A glutamate in a loop between a histidine and an arginine is the most distinctive residue of this site on copper/zinc superoxide dismutase (SODC) from Actinoalloteichus. The binder is an antibody Fv. All structures here are models, and every effect on binding is an estimate that no experiment has tested.

Target: MVPTGSKVAVTAWGLWDGRTNIVLGVTGLTPGHAYGAHLHQEPCGDEPEDAGPHYQNEVDPVQPSVDPAYANPENEVWLDFTPDADGEAVAMTSVGWRPTGSERRSVVIHAHHTATGEGEAGTAGERLACVTVRA

Starting antibody: VH: EVQLVESGGGLVQPGGSLRLSCAASGFSISSSTIHWVRQAPGKGLEWVAEFDVVDRAAYYADSVKGRFTISADTSKNTAYLQMNSLRAEDTAVYYCARKPGWVPGGILERYFPYWGQGTLVTVSS VL: DIQMTQSPSSLSASVGDRVTITCRASQSILDYLAWYQQKPGKAPKLLIYSASTLQSGVPSRFSGSRSGTDFTLTISSLQPEDFATYYCQQYASTPFTFGQGTKVEIK

Folding the sequences together gives this model.
Amino acid sequence: MVPTGSKVAVTAWGLWDGRTNIVLGVTGLTPGHAYGAHLHQEPCGDEPEDAGPHYQNEVDPVQPSVDPAYANPENEVWLDFTPDADGEAVAMTSVGWRPTGSERRSVVIHAHHTATGEGEAGTAGERLACVTVRA
Amino acid sequence: EVQLVESGGGLVQPGGSLRLSCAASGFSISSSTIHWVRQAPGKGLEWVAEFDVVDRAAYYADSVKGRFTISADTSKNTAYLQMNSLRAEDTAVYYCARKPGWVPGGILERYFPYWGQGTLVTVSS
Amino acid sequence: DIQMTQSPSSLSASVGDRVTITCRASQSILDYLAWYQQKPGKAPKLLIYSASTLQSGVPSRFSGSRSGTDFTLTISSLQPEDFATYYCQQYASTPFTFGQGTKVEIK
């Protein structure tokens, strides 16, 4: 299955009340493995770090951000997922705000599920895939 | 050309500590993930740890969790494996390894085309 | 954790023989499997990734295939330089795990 290339699709849209919905669809990822996925500040580029840090509604003054007061699913967009037996998943989330300051950002899939504890919140390991999105 | 050179191995007593280095050239570790894989004498390969320098996240095999710590010094393009509370079963050749480079638009596969030559750690009374 | 069961643990073969080594994953890993060759005193050398894709510079006598969770490394015509130990590795999920190894000896 040489050309089975995993596929990643992202759609985001705003609601009349100022909320934002985001849907992530994936194929060809490891069944049963928990992946982290997040909205990042910048579009995808030639290097993994070009996507920048997680987008935060309220920006943590301490970077890199690992404080649960800032790195959490209400202040960031988290789209963690576990593919089914066919290697497929759909993740959805809603946040009570809209990203500002840019027309294009990215969703990055990470190798591990998103940590929530002190000193590691928001971390999910190596960046595996990046999709530029209008958000 | 990508190269990885391990150093810092040696003989150490049980309960002791040792710090291994993985000096990288031909790429910047600041955009990379460094893995450690070990091989006990006459035995197979065991993945030990990874450190993602981009997001500064470390992950460890259960056999070493709490005793080993990965770090990196990007100014020296070098990753480190601090090994504490060493046990006889930690005796092995330690390799650092690197996955393929990032490809925009694709999904990163984490097999290892790049290996160092290894450094021997012997834990013995 | 995903276990990789590799067989045989060793084999003897003559130059020119077709050699087959197998690995079985304890759960689905799709095509996230690599094969390595290791000679005494040396680091492992990547042969195949994505189950069947040949690494650049590796002779075409090496090939890989998948059927479900069963993976096969084939050497179509064994050469003297192929004396080595071979390992499979899954890279689908951490901890990454390796098969126990297959030592190939030339008769």

The prefixes H: and L: mark the heavy and light chains, each numbered sequentially rather than by an antibody scheme; unprefixed residues belong to the target. The glutamate is E126, and in the starting model it meets H:T33, H:D52, H:K99 and H:L108. Each candidate is made from the running best and compared with it.

## H:T33→F

In CDR-H1, H:T33 rests against E126 and hydrogen-bonds to it. With phenylalanine there, predicted affinity falls sharply. The candidate cannot be placed reliably on the target, so its contacts are unknown. A large ring with no hydroxyl probably fits poorly beside the carboxylate.

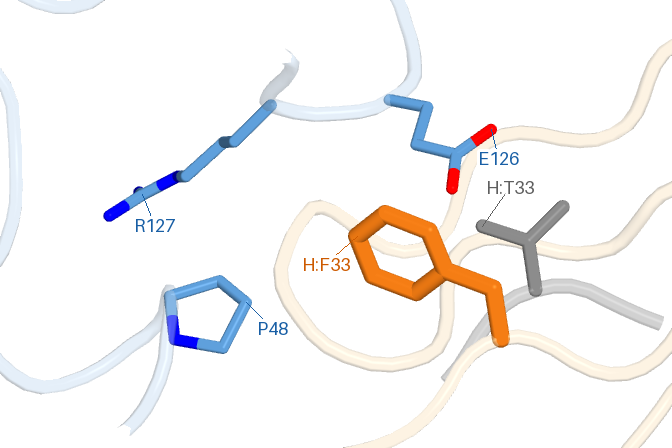
H:T33→F near P48, E126 and R127, with the old side chain gray, the new one orange and target residues blue. Only one of the repeated predictions is pictured each time, with dashes for its possible hydrogen bonds; the text counts only contacts that most of the models share.

## H:P113→A

H:P113, near the end of CDR-H3, has no lasting contact with the target. Predicted binding is improved by alanine, and this candidate becomes the running best. Alanine makes no stable contact either, so the interface offers no explanation. Removing the proline ring may let the loop settle more favorably.

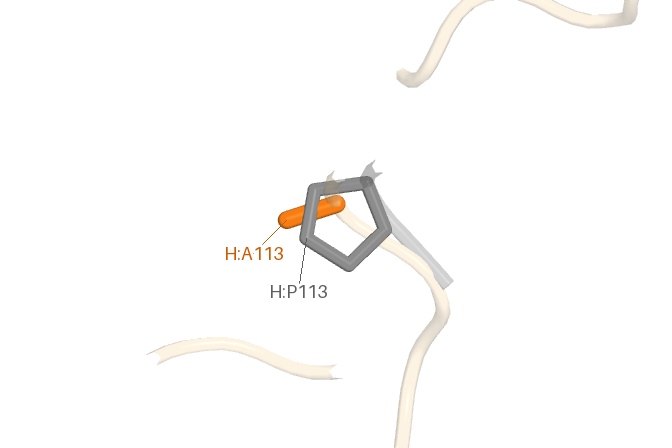
H:P113→A, with no target residue near enough to be drawn.

## H:W102→F and H:R110→V

Both substitutions lie in CDR-H3, where H:W102 lies across E47, P48 and R127 through C130, and H:R110 leans on L128. Predicted affinity falls steeply. Phenylalanine keeps only E47 and P48, while valine just grazes E126 and L128. The shorter side chains seem unable to cover this surface, though their shares of the loss cannot be separated.

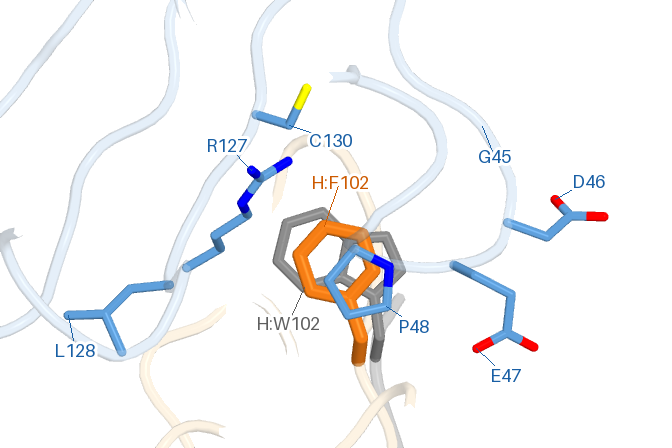
H:W102→F beside G45 to P48, R127, L128 and C130.

## H:W102→L

Here the tryptophan spanning E47, P48 and R127 through C130 is replaced on its own. Predicted binding is reduced. Leucine retains only P48, and a new contact between H:I107 and A129 does not compensate. Hydrophobicity alone appears insufficient: the broad indole probably matters because it bridges separate stretches of the target.

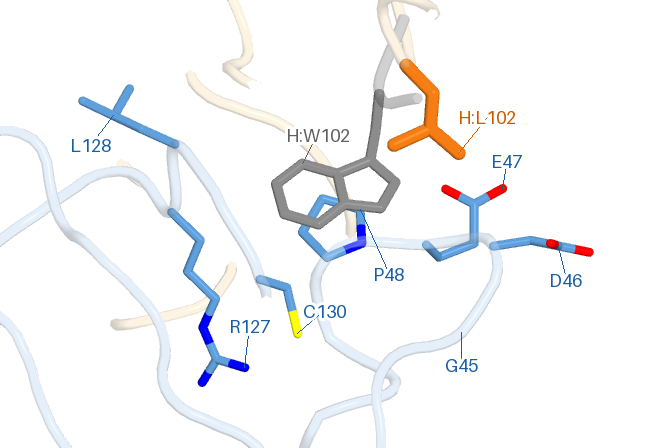
H:W102→L with G45 to P48, R127, L128 and C130.

## L:S28→H and L:Y32→K

In CDR-L1, L:S28 brushes P31, and L:Y32 hydrogen-bonds to S6 and the G28 backbone. The pair leaves predicted binding essentially unchanged. Histidine settles against P31, lysine keeps the G28 bond but loses S6, and H:I107 reaches V8. Either these differences are minor or they offset one another.

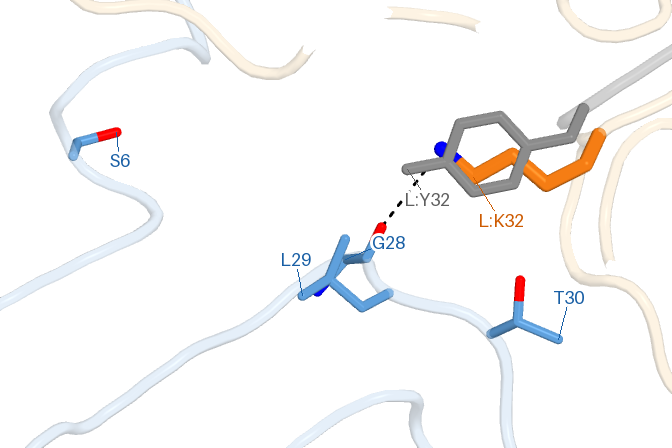
L:Y32→K near S6, G28, L29 and T30.

## H:D55→Y and L:S93→H

H:D55 in CDR-H2 forms a salt bridge with R127, while L:S93 in CDR-L3 touches and hydrogen-bonds to target H33. Predicted binding is greatly reduced, and no dependable arrangement of the complex emerges. Tyrosine removes the charge facing R127, and histidine may crowd H33; either could be responsible.

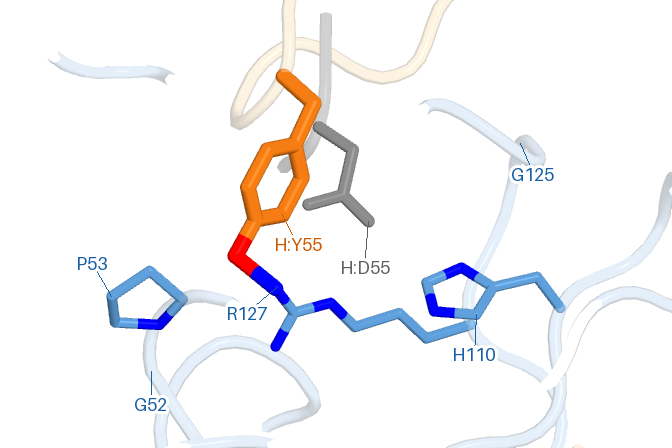
H:D55→Y among G52, P53, H110, G125 and R127.

## H:D52→Q and L:L30→F

H:D52 in CDR-H2 sits against G125 and E126, and L:L30 in CDR-L1 covers G28, L29 and P31. A large fall in predicted affinity follows. Glutamine keeps the aspartate's partners, and phenylalanine trades L29 for G87. H:V54 loses R127, while H:W102 gains D46. The bulkier residues may shift the fit, but neither can be blamed individually.

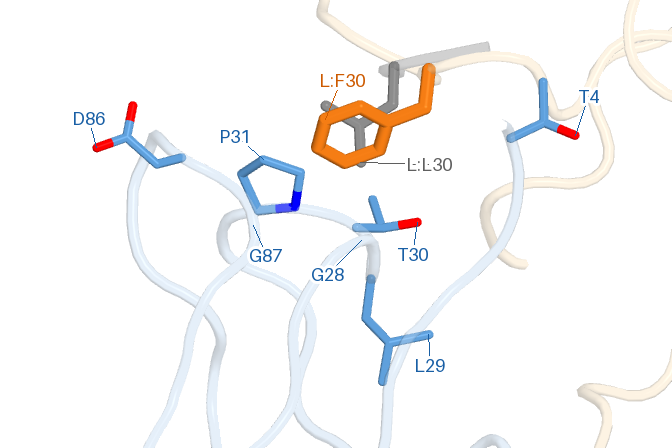
L:L30→F with T4, G28 to P31, D86 and G87.

## H:G106→Q

H:G106 in CDR-H3 only skims L128 and A129. Predicted binding is about the same with glutamine, which also comes marginally within reach of P3. The position seems to have room for a side chain but little for it to grip.

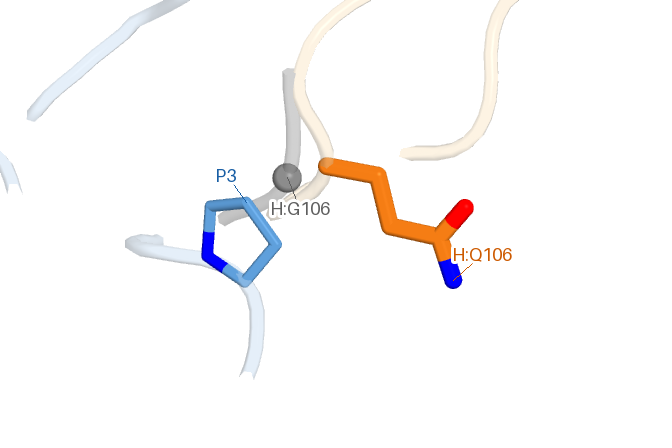
H:G106→Q near P3.

## H:D52→M

The aspartate against G125 and E126 now changes alone. Predicted affinity falls markedly. Methionine contacts E126 and R127, and H:R56 reaches P64, but the H:S31–E49 and L:S93–H33 hydrogen bonds disappear, as does the H:V54 contact with R127. Losses this widespread suggest that aspartate helps set the shape of CDR-H2 and the seating of the antibody.

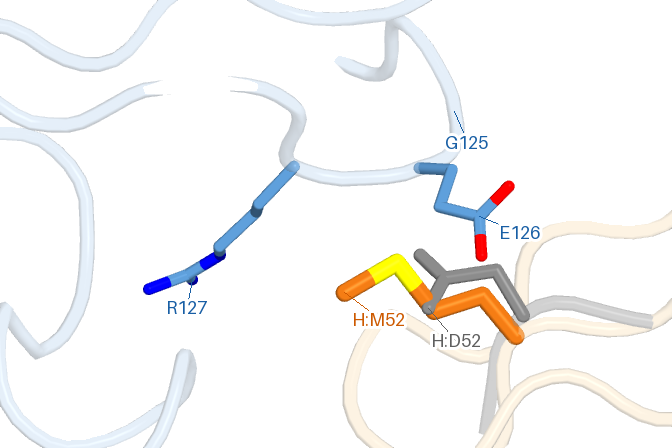
H:D52→M beside G125, E126 and R127.

## H:I29→L and L:D31→S

Neither H:I29 in CDR-H1 nor L:D31 in CDR-L1 engages the target consistently. Predicted binding is effectively unchanged. The replacements also stay clear, although H:E109 now meets P3 and L:Y49 meets M1. Such contacts with the target's N-terminus appear to add little.

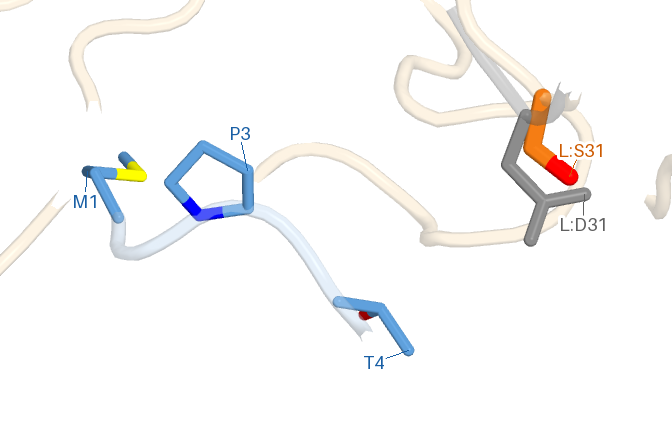
L:D31→S with M1, P3 and T4.

## H:S28→T and H:L108→Q

H:S28 in CDR-H1 makes no regular target contact. H:L108 in CDR-H3 lies against E126 and L128 and shares a backbone hydrogen bond with L128. Predicted affinity rises substantially, and the pair joins H:P113→A in the running best.

Threonine stays off the target, while glutamine keeps both interactions with L128 but leaves E126. H:S31 and H:V54 gain P48; H:T33 loses its hydrogen bond to E126, and H:W102 loses L128 and A129. A polar amide may suit the charged surroundings better than leucine, but neither substitution is tested alone.

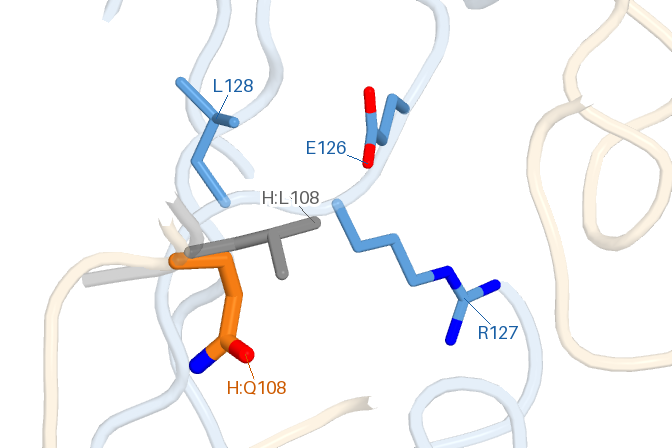
H:L108→Q alongside E126, R127 and L128.

## H:D52→I and L:Y49→V

H:D52 contacts G125 and E126, whereas the framework residue L:Y49 has no persistent target partner. Predicted binding is strongly reduced. Isoleucine keeps the same neighbors, valine stays out of contact, and H:W102 regains A129. However, H:S31 and H:V54 leave P48, and H:E50 loses its hydrogen bond to H112. This fits a structural role for the aspartate, though the framework change may contribute.

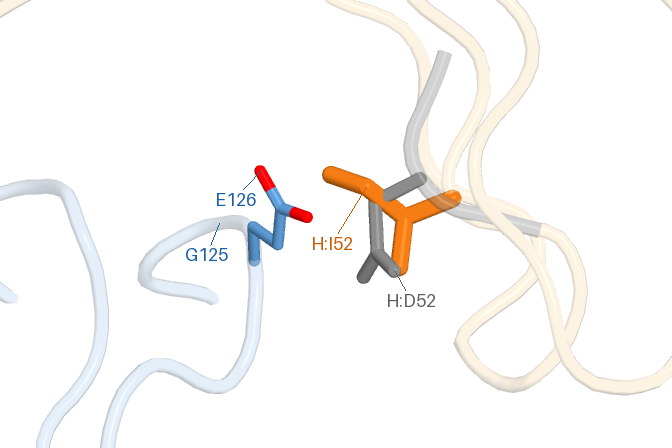
H:D52→I next to G125 and E126.

## H:D52→S and H:D55→N

These substitutions neutralize the aspartate against G125 and E126 and the one paired with R127. Predicted affinity falls by a wide margin. Serine scarcely reaches its neighbors; asparagine lies against G125 and hydrogen-bonds to its backbone and to R127. H:S31 loses P48 and its bond to E49, and H:V54 loses P48. Small polar residues apparently cannot stand in for the acidic pair, though their separate effects are unresolved.

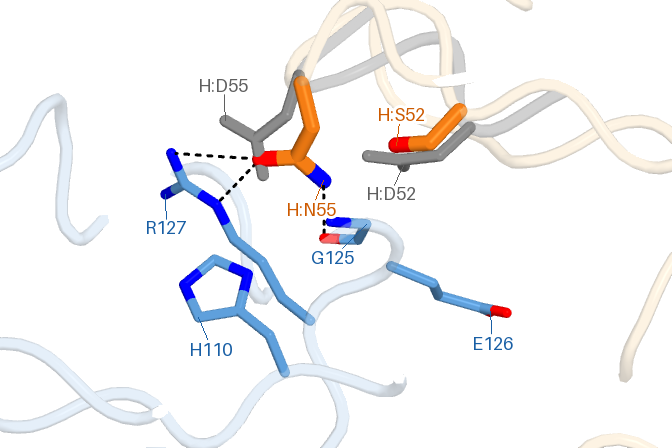
H:D52→S and H:D55→N with H110, G125, E126 and R127.

## L:L30→I

L:L30 covers G28, L29 and P31. Isoleucine produces no appreciable change in predicted binding. It touches the same residues, suggesting that this patch accepts either branching pattern in an aliphatic side chain of this size.

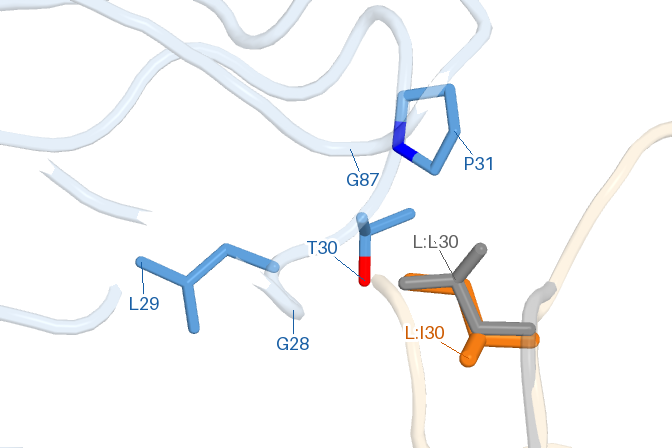
L:L30→I against G28 to P31, with G87 nearby.

## H:P104→K

H:P104 in CDR-H3 rests on D46. Predicted affinity holds roughly level with lysine. The new side chain contacts G45 and forms no salt bridge with D46, which may be why a positive charge beside this acidic loop brings no benefit.

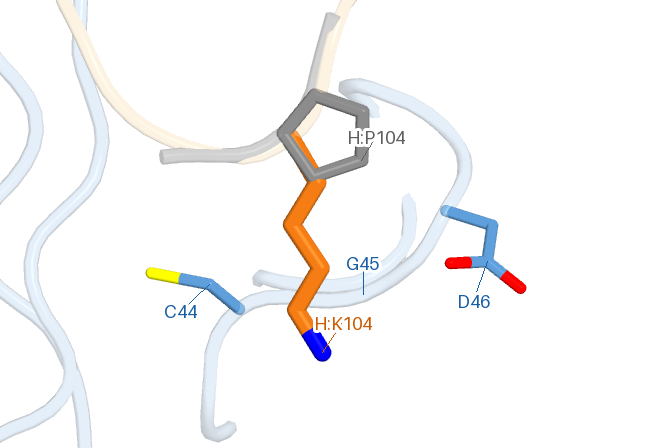
H:P104→K near C44, G45 and D46.

## L:S28→D

L:S28 lightly touches T30 and P31. Predicted binding is again about unchanged. Aspartate lies more closely against P31, as histidine did, so firmer contact at this edge seems to be worth little.

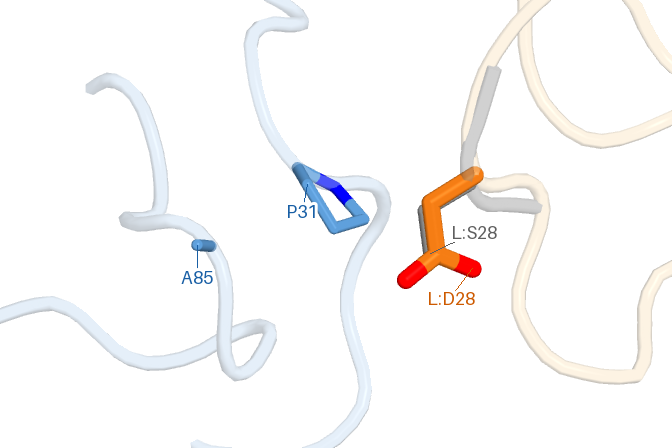
L:S28→D with P31 and A85.

## H:A57→Y

H:A57 in CDR-H2 makes glancing contact with G125. Tyrosine leaves predicted affinity much where it was. Its ring reaches H112 and T123 through G125, H:S31 and H:T33 gain hydrogen bonds to E47 and E126 respectively, and H:W102 recovers A129. Meanwhile H:D52 and H:Y59 lose G125, including the backbone hydrogen bond from H:Y59. The gains and losses plausibly cancel.

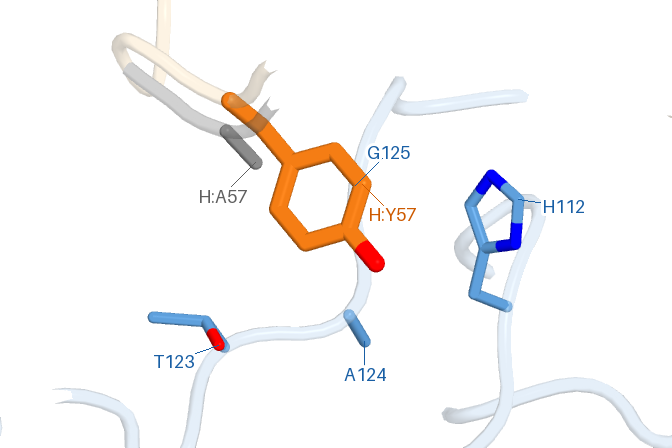
H:A57→Y beside H112, T123, A124 and G125.

## What the target asks of a binder

The best design overall carries H:S28→T, H:L108→Q and H:P113→A. Its interface is modeled with confidence, and its predicted binding is greatly improved over the start.

Final antibody: VH: EVQLVESGGGLVQPGGSLRLSCAASGFTISSSTIHWVRQAPGKGLEWVAEFDVVDRAAYYADSVKGRFTISADTSKNTAYLQMNSLRAEDTAVYYCARKPGWVPGGIQERYFAYWGQGTLVTVSS VL: DIQMTQSPSSLSASVGDRVTITCRASQSILDYLAWYQQKPGKAPKLLIYSASTLQSGVPSRFSGSRSGTDFTLTISSLQPEDFATYYCQQYASTPFTFGQGTKVEIK

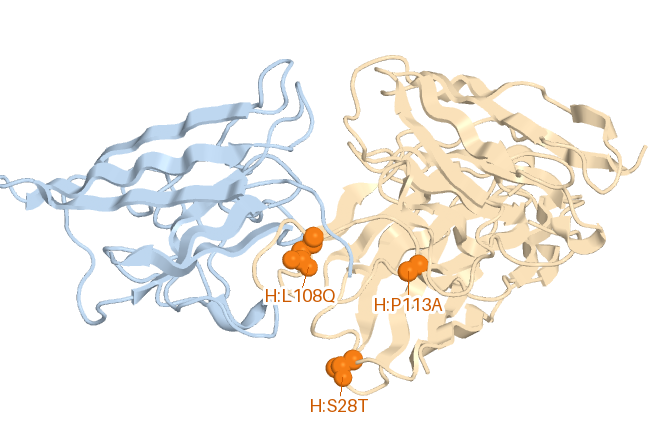
The final complex, with the target pale blue, the binder pale orange and side chains that differ from the start as orange spheres.

The predictions favor a heavy chain built around G125 to L128. E126 pairs with the positive charges of H:K99 and H:R110, with a small threonine at H:33 alongside, and R127 pairs with H:D55. Aspartate is preferred at H:52, where every candidate replacing it fares far worse, although only methionine is tried alone. Tryptophan at H:102 bridges G45 to P48 with R127 and C130. Glutamine at H:108, supported only together with H:T28, keeps the backbone bond to L128, and alanine is favored over proline at H:113.

On the light chain, the models accept leucine or isoleucine at L:30 against G28 to P31 and retain serine at L:93 facing H33. They argue against an aromatic ring at H:33, a smaller residue at H:102 and loss of the CDR-H2 aspartates. Changes at L:28, H:57, H:104 and H:106 are tolerated, but the added contacts there bring no predicted gain.